The target is a bacterial ABM domain-containing protein.

Target sequence: MPHILEMPCFKIKDGVSEADFLRAHEKFNREFMSKQKGYVSHSLIRNGAKWFDVAVWDSVASKQKAYIDIYKYDGIEEYMSFIDQEGTDDDIPLYTVVTTY

Starting minibinder sequence: MLTKKERAHMALLRRAGKMIDDSYIALKKGTYSEEMELPVDFMAGVYEDFMKVFKKAGLENLSFAEALKKLSDKDKKIILKFLKKHLKKV

All structures and outcomes here are computed rather than measured, so every statement about binding is a prediction.

The first trial changes the binder's leucine 13 to phenylalanine and leucine 87 to serine. Leu13, in helix 1, makes a backbone hydrogen bond to target Tyr71, while Leu87, in helix 4, rests against target Ile68 and Tyr71. The pair comes out far behind the starting design in the prediction. No reliable bound arrangement emerges. Serine may strip away hydrophobic contact, or phenylalanine may crowd the site. The starting design remains the current lead.

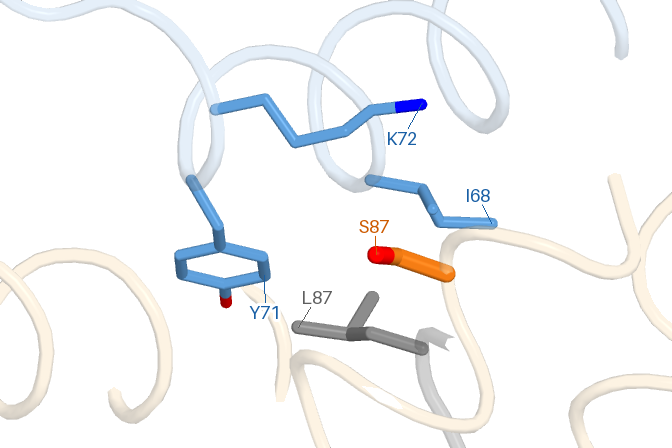
Binder leucine 87 to serine, with the old side chain in gray, the new one in orange, and target Ile68, Tyr71 and Lys72 in blue. The close-ups each come from a single predicted structure, whose polar contacts are dashed; only those that persist from model to model count as bonds in the text.

Next comes lysine 5 to tyrosine in binder helix 1, where Lys5 only grazes target Glu77. In the prediction, this mutation falls behind. The tyrosine brushes target Tyr71 and Glu77 without settling against either, so it probably gives up a weak charge attraction for little return.

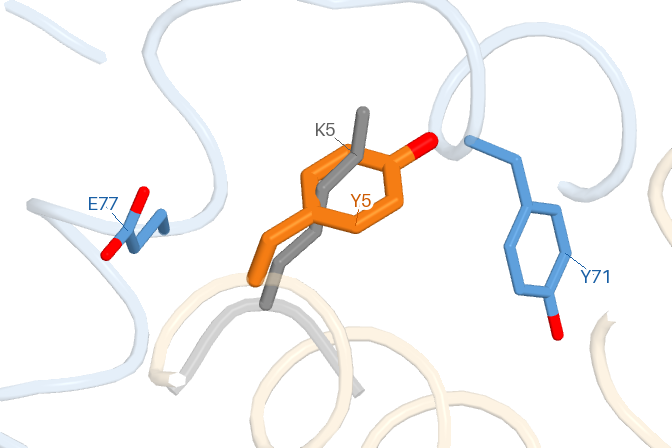
Binder lysine 5 to tyrosine, near target Tyr71 and Glu77.

The third trial combines arginine 15 to alanine in helix 1 with glutamate 37 to phenylalanine in helix 2. Binder Arg15 lies against target Met80 and Ile92, whereas binder Glu37 has no steady partner. The prediction comes out about level, and neither mutation is kept. Ala15 only skims target Asp89, Asp90 and Ile92, and Phe37 hardly reaches target Gln64. New contacts from binder Met36 and Leu38 to that glutamine may offset the lost packing.

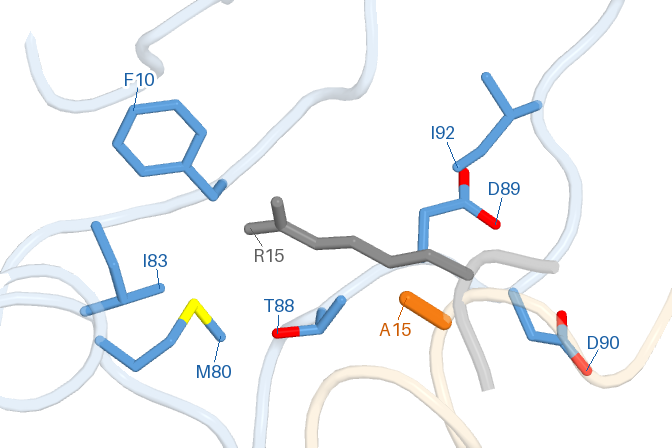
Binder arginine 15 to alanine, with target residues including Met80, Asp89, Asp90 and Ile92.

Leucine 38 to isoleucine is then paired with leucine 83 to tryptophan. Binder Leu38, in helix 2, lightly touches target Gln64, and binder Leu83, in helix 4, sits against target Tyr71. This design comes out behind in the prediction. Both new side chains add contact with target Ile68, and binder Glu37 gains a salt bridge to target Lys37. These gains do not explain the result, but they show that more contact need not mean a better fit.

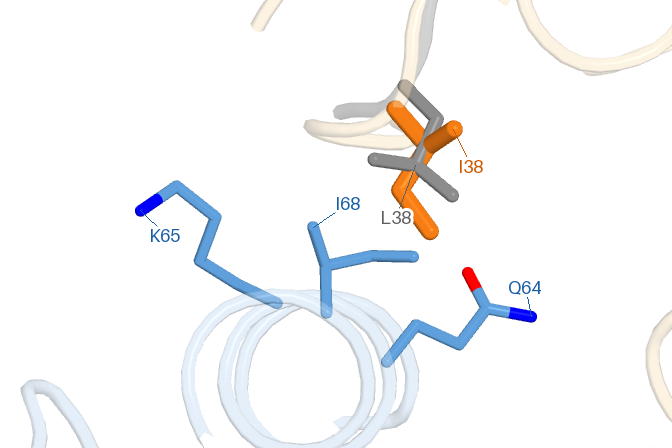
Binder leucine 38 to isoleucine, beside target Gln64, Lys65 and Ile68.

The fifth trial makes two mutations in helix 1, histidine 9 to glutamate and arginine 14 to isoleucine. His9 leans on target Tyr71, and Arg14 forms a salt bridge with target Asp90. The prediction puts the pair behind the current lead. Glu9 still meets the tyrosine, while Ile14 has only a faint contact with the aspartate. The cost could come from placing a charge against an aromatic ring, from losing the salt bridge, or from both.

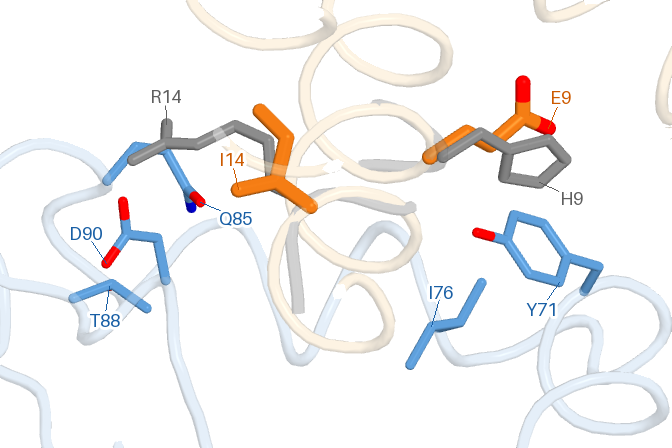
Binder arginine 14 to isoleucine and histidine 9 to glutamate, with target Tyr71, Ile76, Gln85, Thr88 and Asp90.

Leucine 83 to isoleucine, tried alone, alters one of the binder's helix 4 contacts with target Tyr71. It comes out behind in the prediction. Ile83 still touches the ring and is just as large as leucine, which points to shape. Isoleucine branches closer to the backbone and may sit less comfortably in this helix.

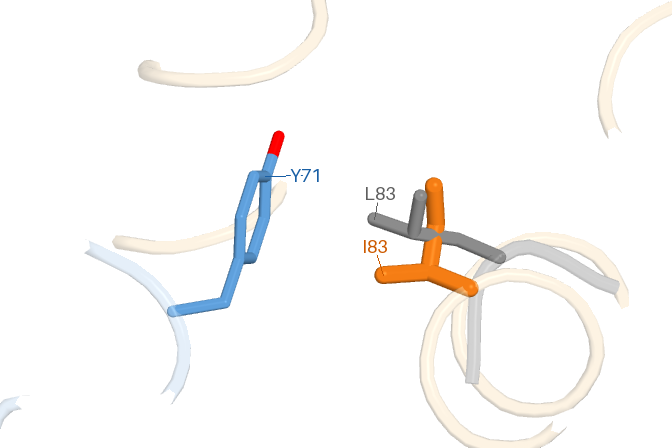
Binder leucine 83 to isoleucine, against target Tyr71.

The seventh trial changes the same neighbor of target Tyr71, taking leucine 83 to lysine. Here the design lands far behind in the prediction. Lys83 keeps contact with the tyrosine, but the binder shifts on the target. A charged group is probably hard to accommodate where leucine offers a compact, nonpolar surface.

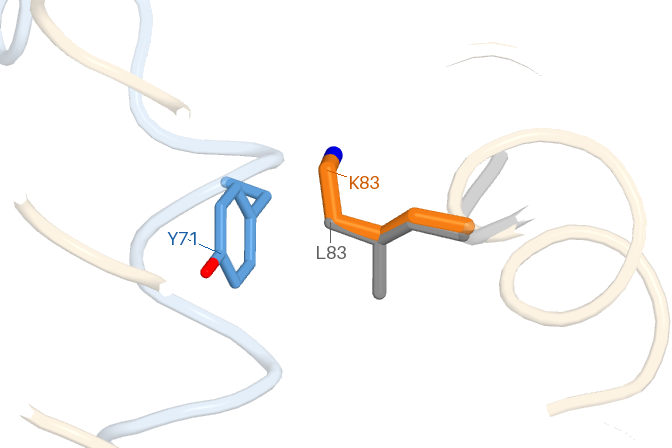
Binder leucine 83 to lysine, against target Tyr71.

Methionine 36 to glycine in helix 2 comes together with lysine 69 to phenylalanine in helix 3. Binder Met36 just reaches target Gln64, and binder Lys69 lies against target Asp90 and forms a salt bridge with it. The prediction is essentially unchanged, so the current lead stays. Gly36 has no steady contact, Phe69 grazes target Glu86, and binder Arg14 also loses its bridge to target Asp90. Those bridges may matter little, although new packing of binder Leu38 against target Gln64 could mask a loss.

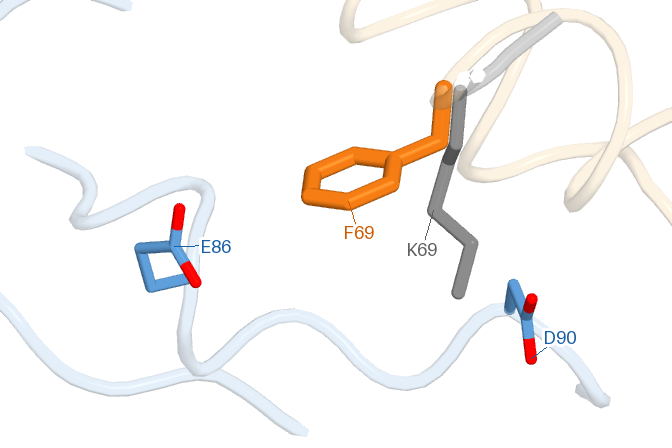
Binder lysine 69 to phenylalanine, near target Glu86 and Asp90.

The ninth trial takes alanine 8 to tyrosine in helix 1, where the small Ala8 sits against target Met80. The mutation comes out behind in the prediction. Tyr8 spreads across target Glu77, Met80, Ser81 and Gln85, but binder Lys4, Ala11 and Leu12 lose their respective contacts with target Glu77, Gln85 and Ile76. The large ring seems to act as a wedge, making its own contacts at its neighbors' expense.

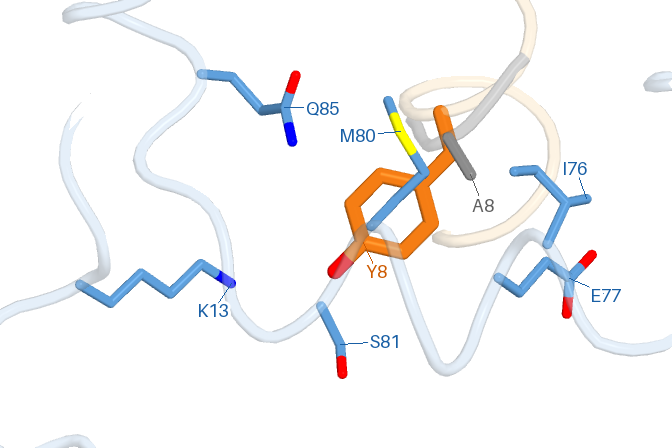
Binder alanine 8 to tyrosine, with target residues including Glu77, Met80, Ser81 and Gln85.

Back in helix 4, leucine 87 to phenylalanine replaces a binder side chain that touches target Ile68 and Tyr71. The result trails the current lead in the prediction. Phe87 keeps both partners, so the contacts offer no clear explanation. A flat, rigid ring may simply fit them less well.

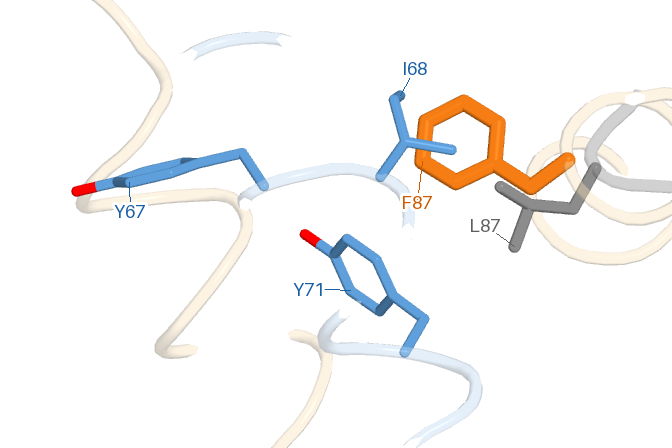
Binder leucine 87 to phenylalanine, beside target Tyr67, Ile68 and Tyr71.

Leucine 87 to alanine shrinks that same contact with target Ile68 and Tyr71. This too comes out behind in the prediction. Ala87 makes a backbone hydrogen bond to target Lys72 but loses the hydrophobic packing, and contacts gained elsewhere do not make up the difference. With both a larger and a smaller residue faring worse, the position appears to suit leucine's size.

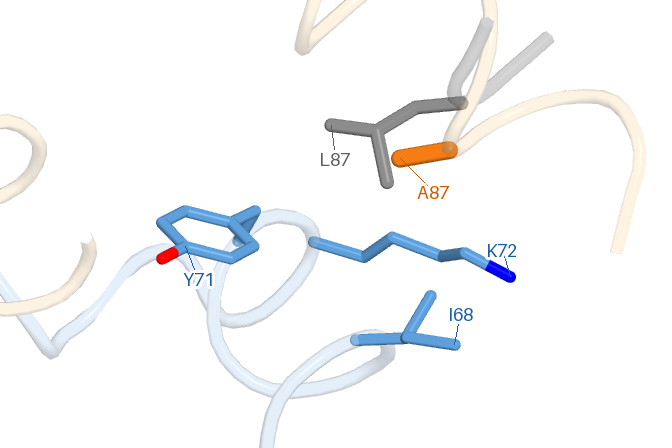
Binder leucine 87 to alanine, beside target Ile68, Tyr71 and Lys72.

The twelfth trial joins arginine 14 to isoleucine with methionine 36 to glutamine. Arg14 supplies a salt bridge to target Asp90, and Met36 has only a glancing contact with target Gln64. The pair comes out ahead in the prediction and becomes the current lead. Ile14 hardly touches the aspartate, while Gln36 lies lightly against target Met1, Val60, Ala61 and Gln64. Binder Glu37 gains a hydrogen bond to target Gln64, and binder Leu38 settles against it. Better seating of helix 2 is a plausible reason, though neither mutation is tested alone.

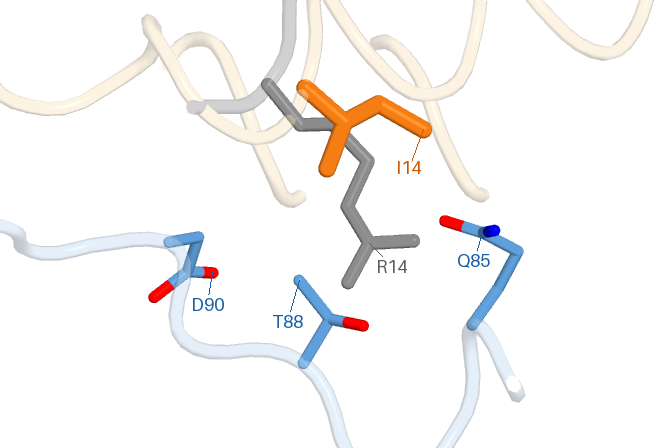
Binder arginine 14 to isoleucine, near target Gln85, Thr88 and Asp90.

On this new background, helix 1 receives lysine 5 to glutamine and arginine 15 to glutamine. Lys5 skims target Glu77, and Arg15 now rests on target Thr88 and Ile92. The prediction places this design behind. Gln5 makes a backbone hydrogen bond to target Glu77, Gln15 keeps only the threonine, and binder Glu37 and Leu38 lose their hold on target Gln64. Removing two positive charges near an acidic surface may contribute, as may the rearranged helix 2 contacts.

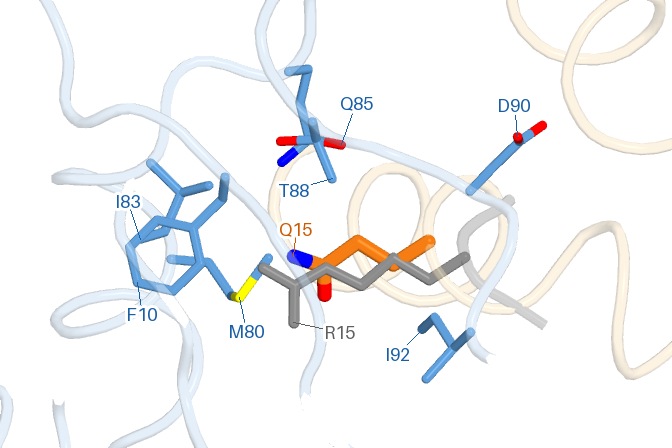
Binder arginine 15 to glutamine, with target residues including Met80, Thr88, Asp90 and Ile92.

The fourteenth trial changes leucine 27 to lysine, at a helix 1 position with no steady target contact. It comes out ahead in the prediction and joins Ile14 and Gln36 in the current lead. Lys27 has no steady partner either, so the effect is probably indirect, perhaps through how the binder's helices settle. Binder Leu13, Met19 and Gln36 gain packing against target Tyr71, Gln64 and Ala61, respectively, while binder Lys18, Glu37 and Leu38 give up contacts.

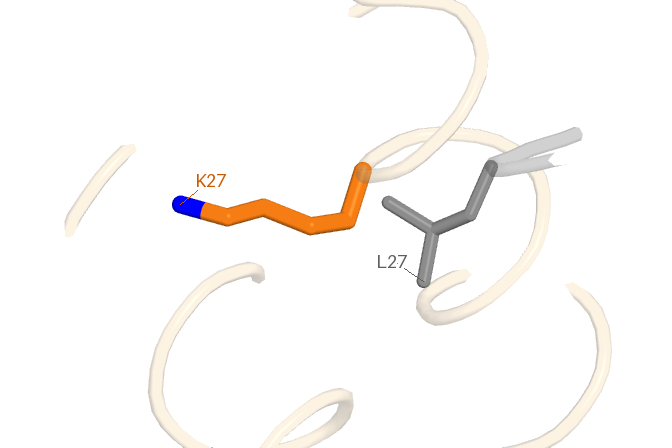
Binder leucine 27 to lysine, with no target residue close enough to be drawn.

Histidine 9 to phenylalanine next swaps a helix 1 ring that lies against target Tyr71. The design comes out roughly even in the prediction and is not carried forward. Phe9 keeps that contact. Binder Ala16 and Lys69 gain contacts with target Tyr67 and Asp90, while binder Arg15 loses target Thr88. Either ring seems adequate beside the tyrosine.

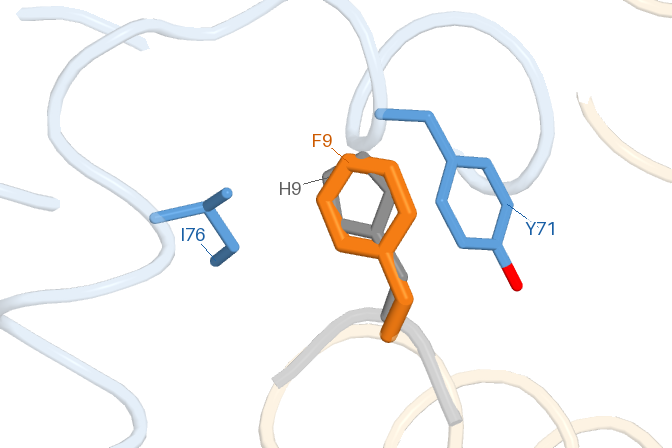
Binder histidine 9 to phenylalanine, near target Tyr71 and Ile76.

The sixteenth trial takes isoleucine 25 to glutamate, at another helix 1 position without a steady target partner. The prediction hardly moves, and the current lead is retained. Glu25 also makes no lasting contact, which suggests that this position away from the interface tolerates a charge.

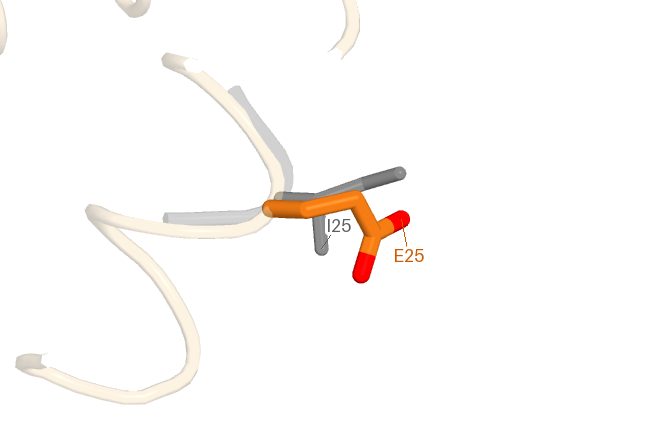
Binder isoleucine 25 to glutamate, with no target residue near enough to be shown.

Alanine 8 to lysine is then combined with leucine 12 to proline. In binder helix 1, Ala8 meets target Met80, and Leu12 nestles among target Ile70, Tyr71, Ile76 and Met80. In the prediction, the pair comes out far behind. The binder can no longer be placed with confidence. Proline probably disrupts the helix while removing a hydrophobic anchor, and lysine may crowd position 8, but their effects cannot be separated.

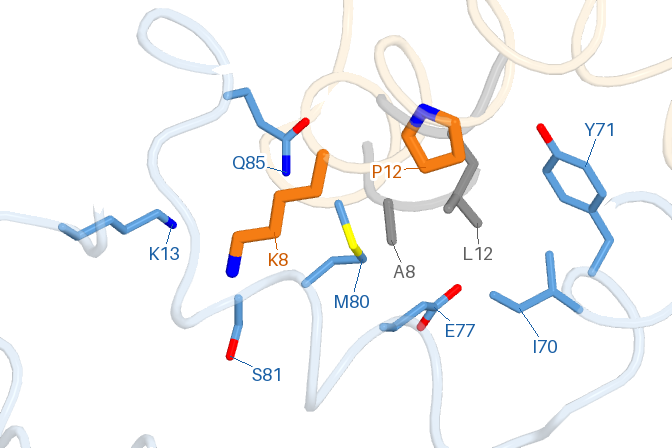
Binder leucine 12 to proline and alanine 8 to lysine, with target residues including Ile70, Tyr71 and Met80.

The eighteenth trial repeats histidine 9 to phenylalanine and adds glutamine 36 to serine. Binder His9 touches target Tyr71, while binder Gln36 rests on target Ala61 and hydrogen bonds to target Gln64. This combination falls far behind in the prediction. Phe9 holds its contact, but Ser36 only brushes the glutamine's former partners. Because Phe9 alone makes little difference, the serine is the likely cause: it is polar, but apparently too short to make the same hydrogen bond.

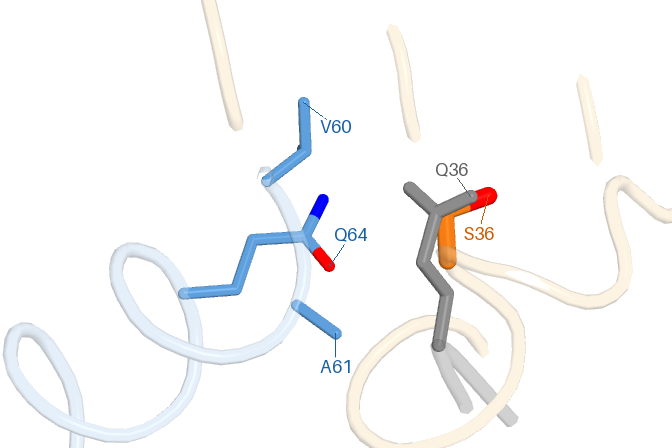
Binder glutamine 36 to serine, near target Val60, Ala61 and Gln64.

The next trial pairs leucine 13 to valine with leucine 87 to phenylalanine. Both binder leucines press against target Tyr71, and Leu13 also makes a backbone hydrogen bond to it. The prediction leaves this design far behind the current lead. Val13 keeps the bond but loses the packing, Phe87 touches target Ile68 and Tyr71, and binder Val90 loses its backbone hydrogen bond to target Lys72. Phe87 is already unfavorable in the starting design, and the shorter valine, less suited to helices, probably adds to the cost.

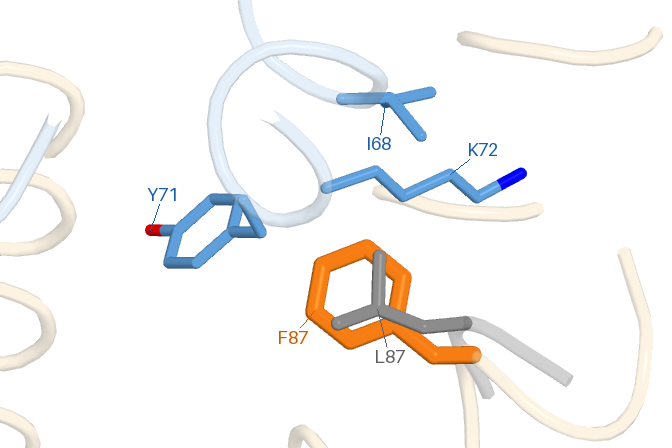
Binder leucine 87 to phenylalanine, beside target Ile68, Tyr71 and Lys72.

The best design overall carries arginine 14 to isoleucine, leucine 27 to lysine and methionine 36 to glutamine. It comes out far ahead of the starting design in the prediction, with a confidently modeled interface.

Final sequence: MLTKKERAHMALLIRAGKMIDDSYIAKKKGTYSEEQELPVDFMAGVYEDFMKVFKKAGLENLSFAEALKKLSDKDKKIILKFLKKHLKKV

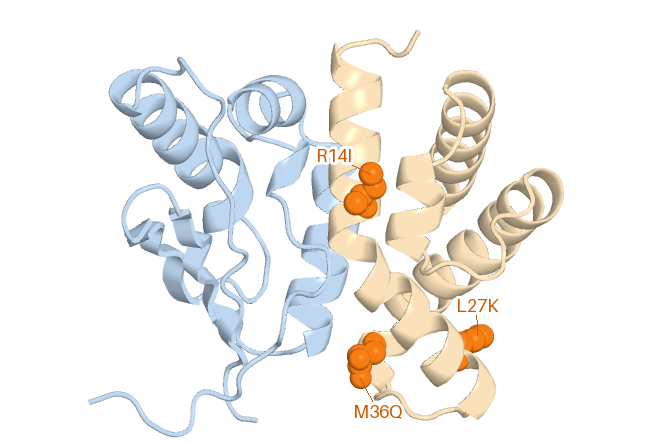
The whole final complex, with the target in pale blue, the binder in pale orange, and the side chains that differ from the start as orange spheres.

The predictions favor a binder that fits closely around target Tyr71 and the hydrophobic surface formed by Ile68, Ile70, Ile76 and Met80. Binder leucines 12, 13, 83 and 87 carry much of this contact, supported by histidine or phenylalanine at position 9 and by binder Phe42 and Met43 against target Ile68. A small alanine at position 8 appears to let helix 1 lie close to target Met80. At binder position 36, the predictions favor glutamine, a polar side chain long enough to reach target Ala61 and Gln64. Lysine at position 27 helps without steady contact, while salt bridges to target Asp90 appear dispensable.

The predictions argue against a bulky residue at binder position 8, a charge or early branching at 83, a larger or smaller replacement for Leu87, and shortening Gln36 to serine. Paired mutations also suggest avoiding proline at position 12 and keeping leucine at 13. Against this target, a side chain of the right size and shape is predicted to do more than one that simply touches more residues.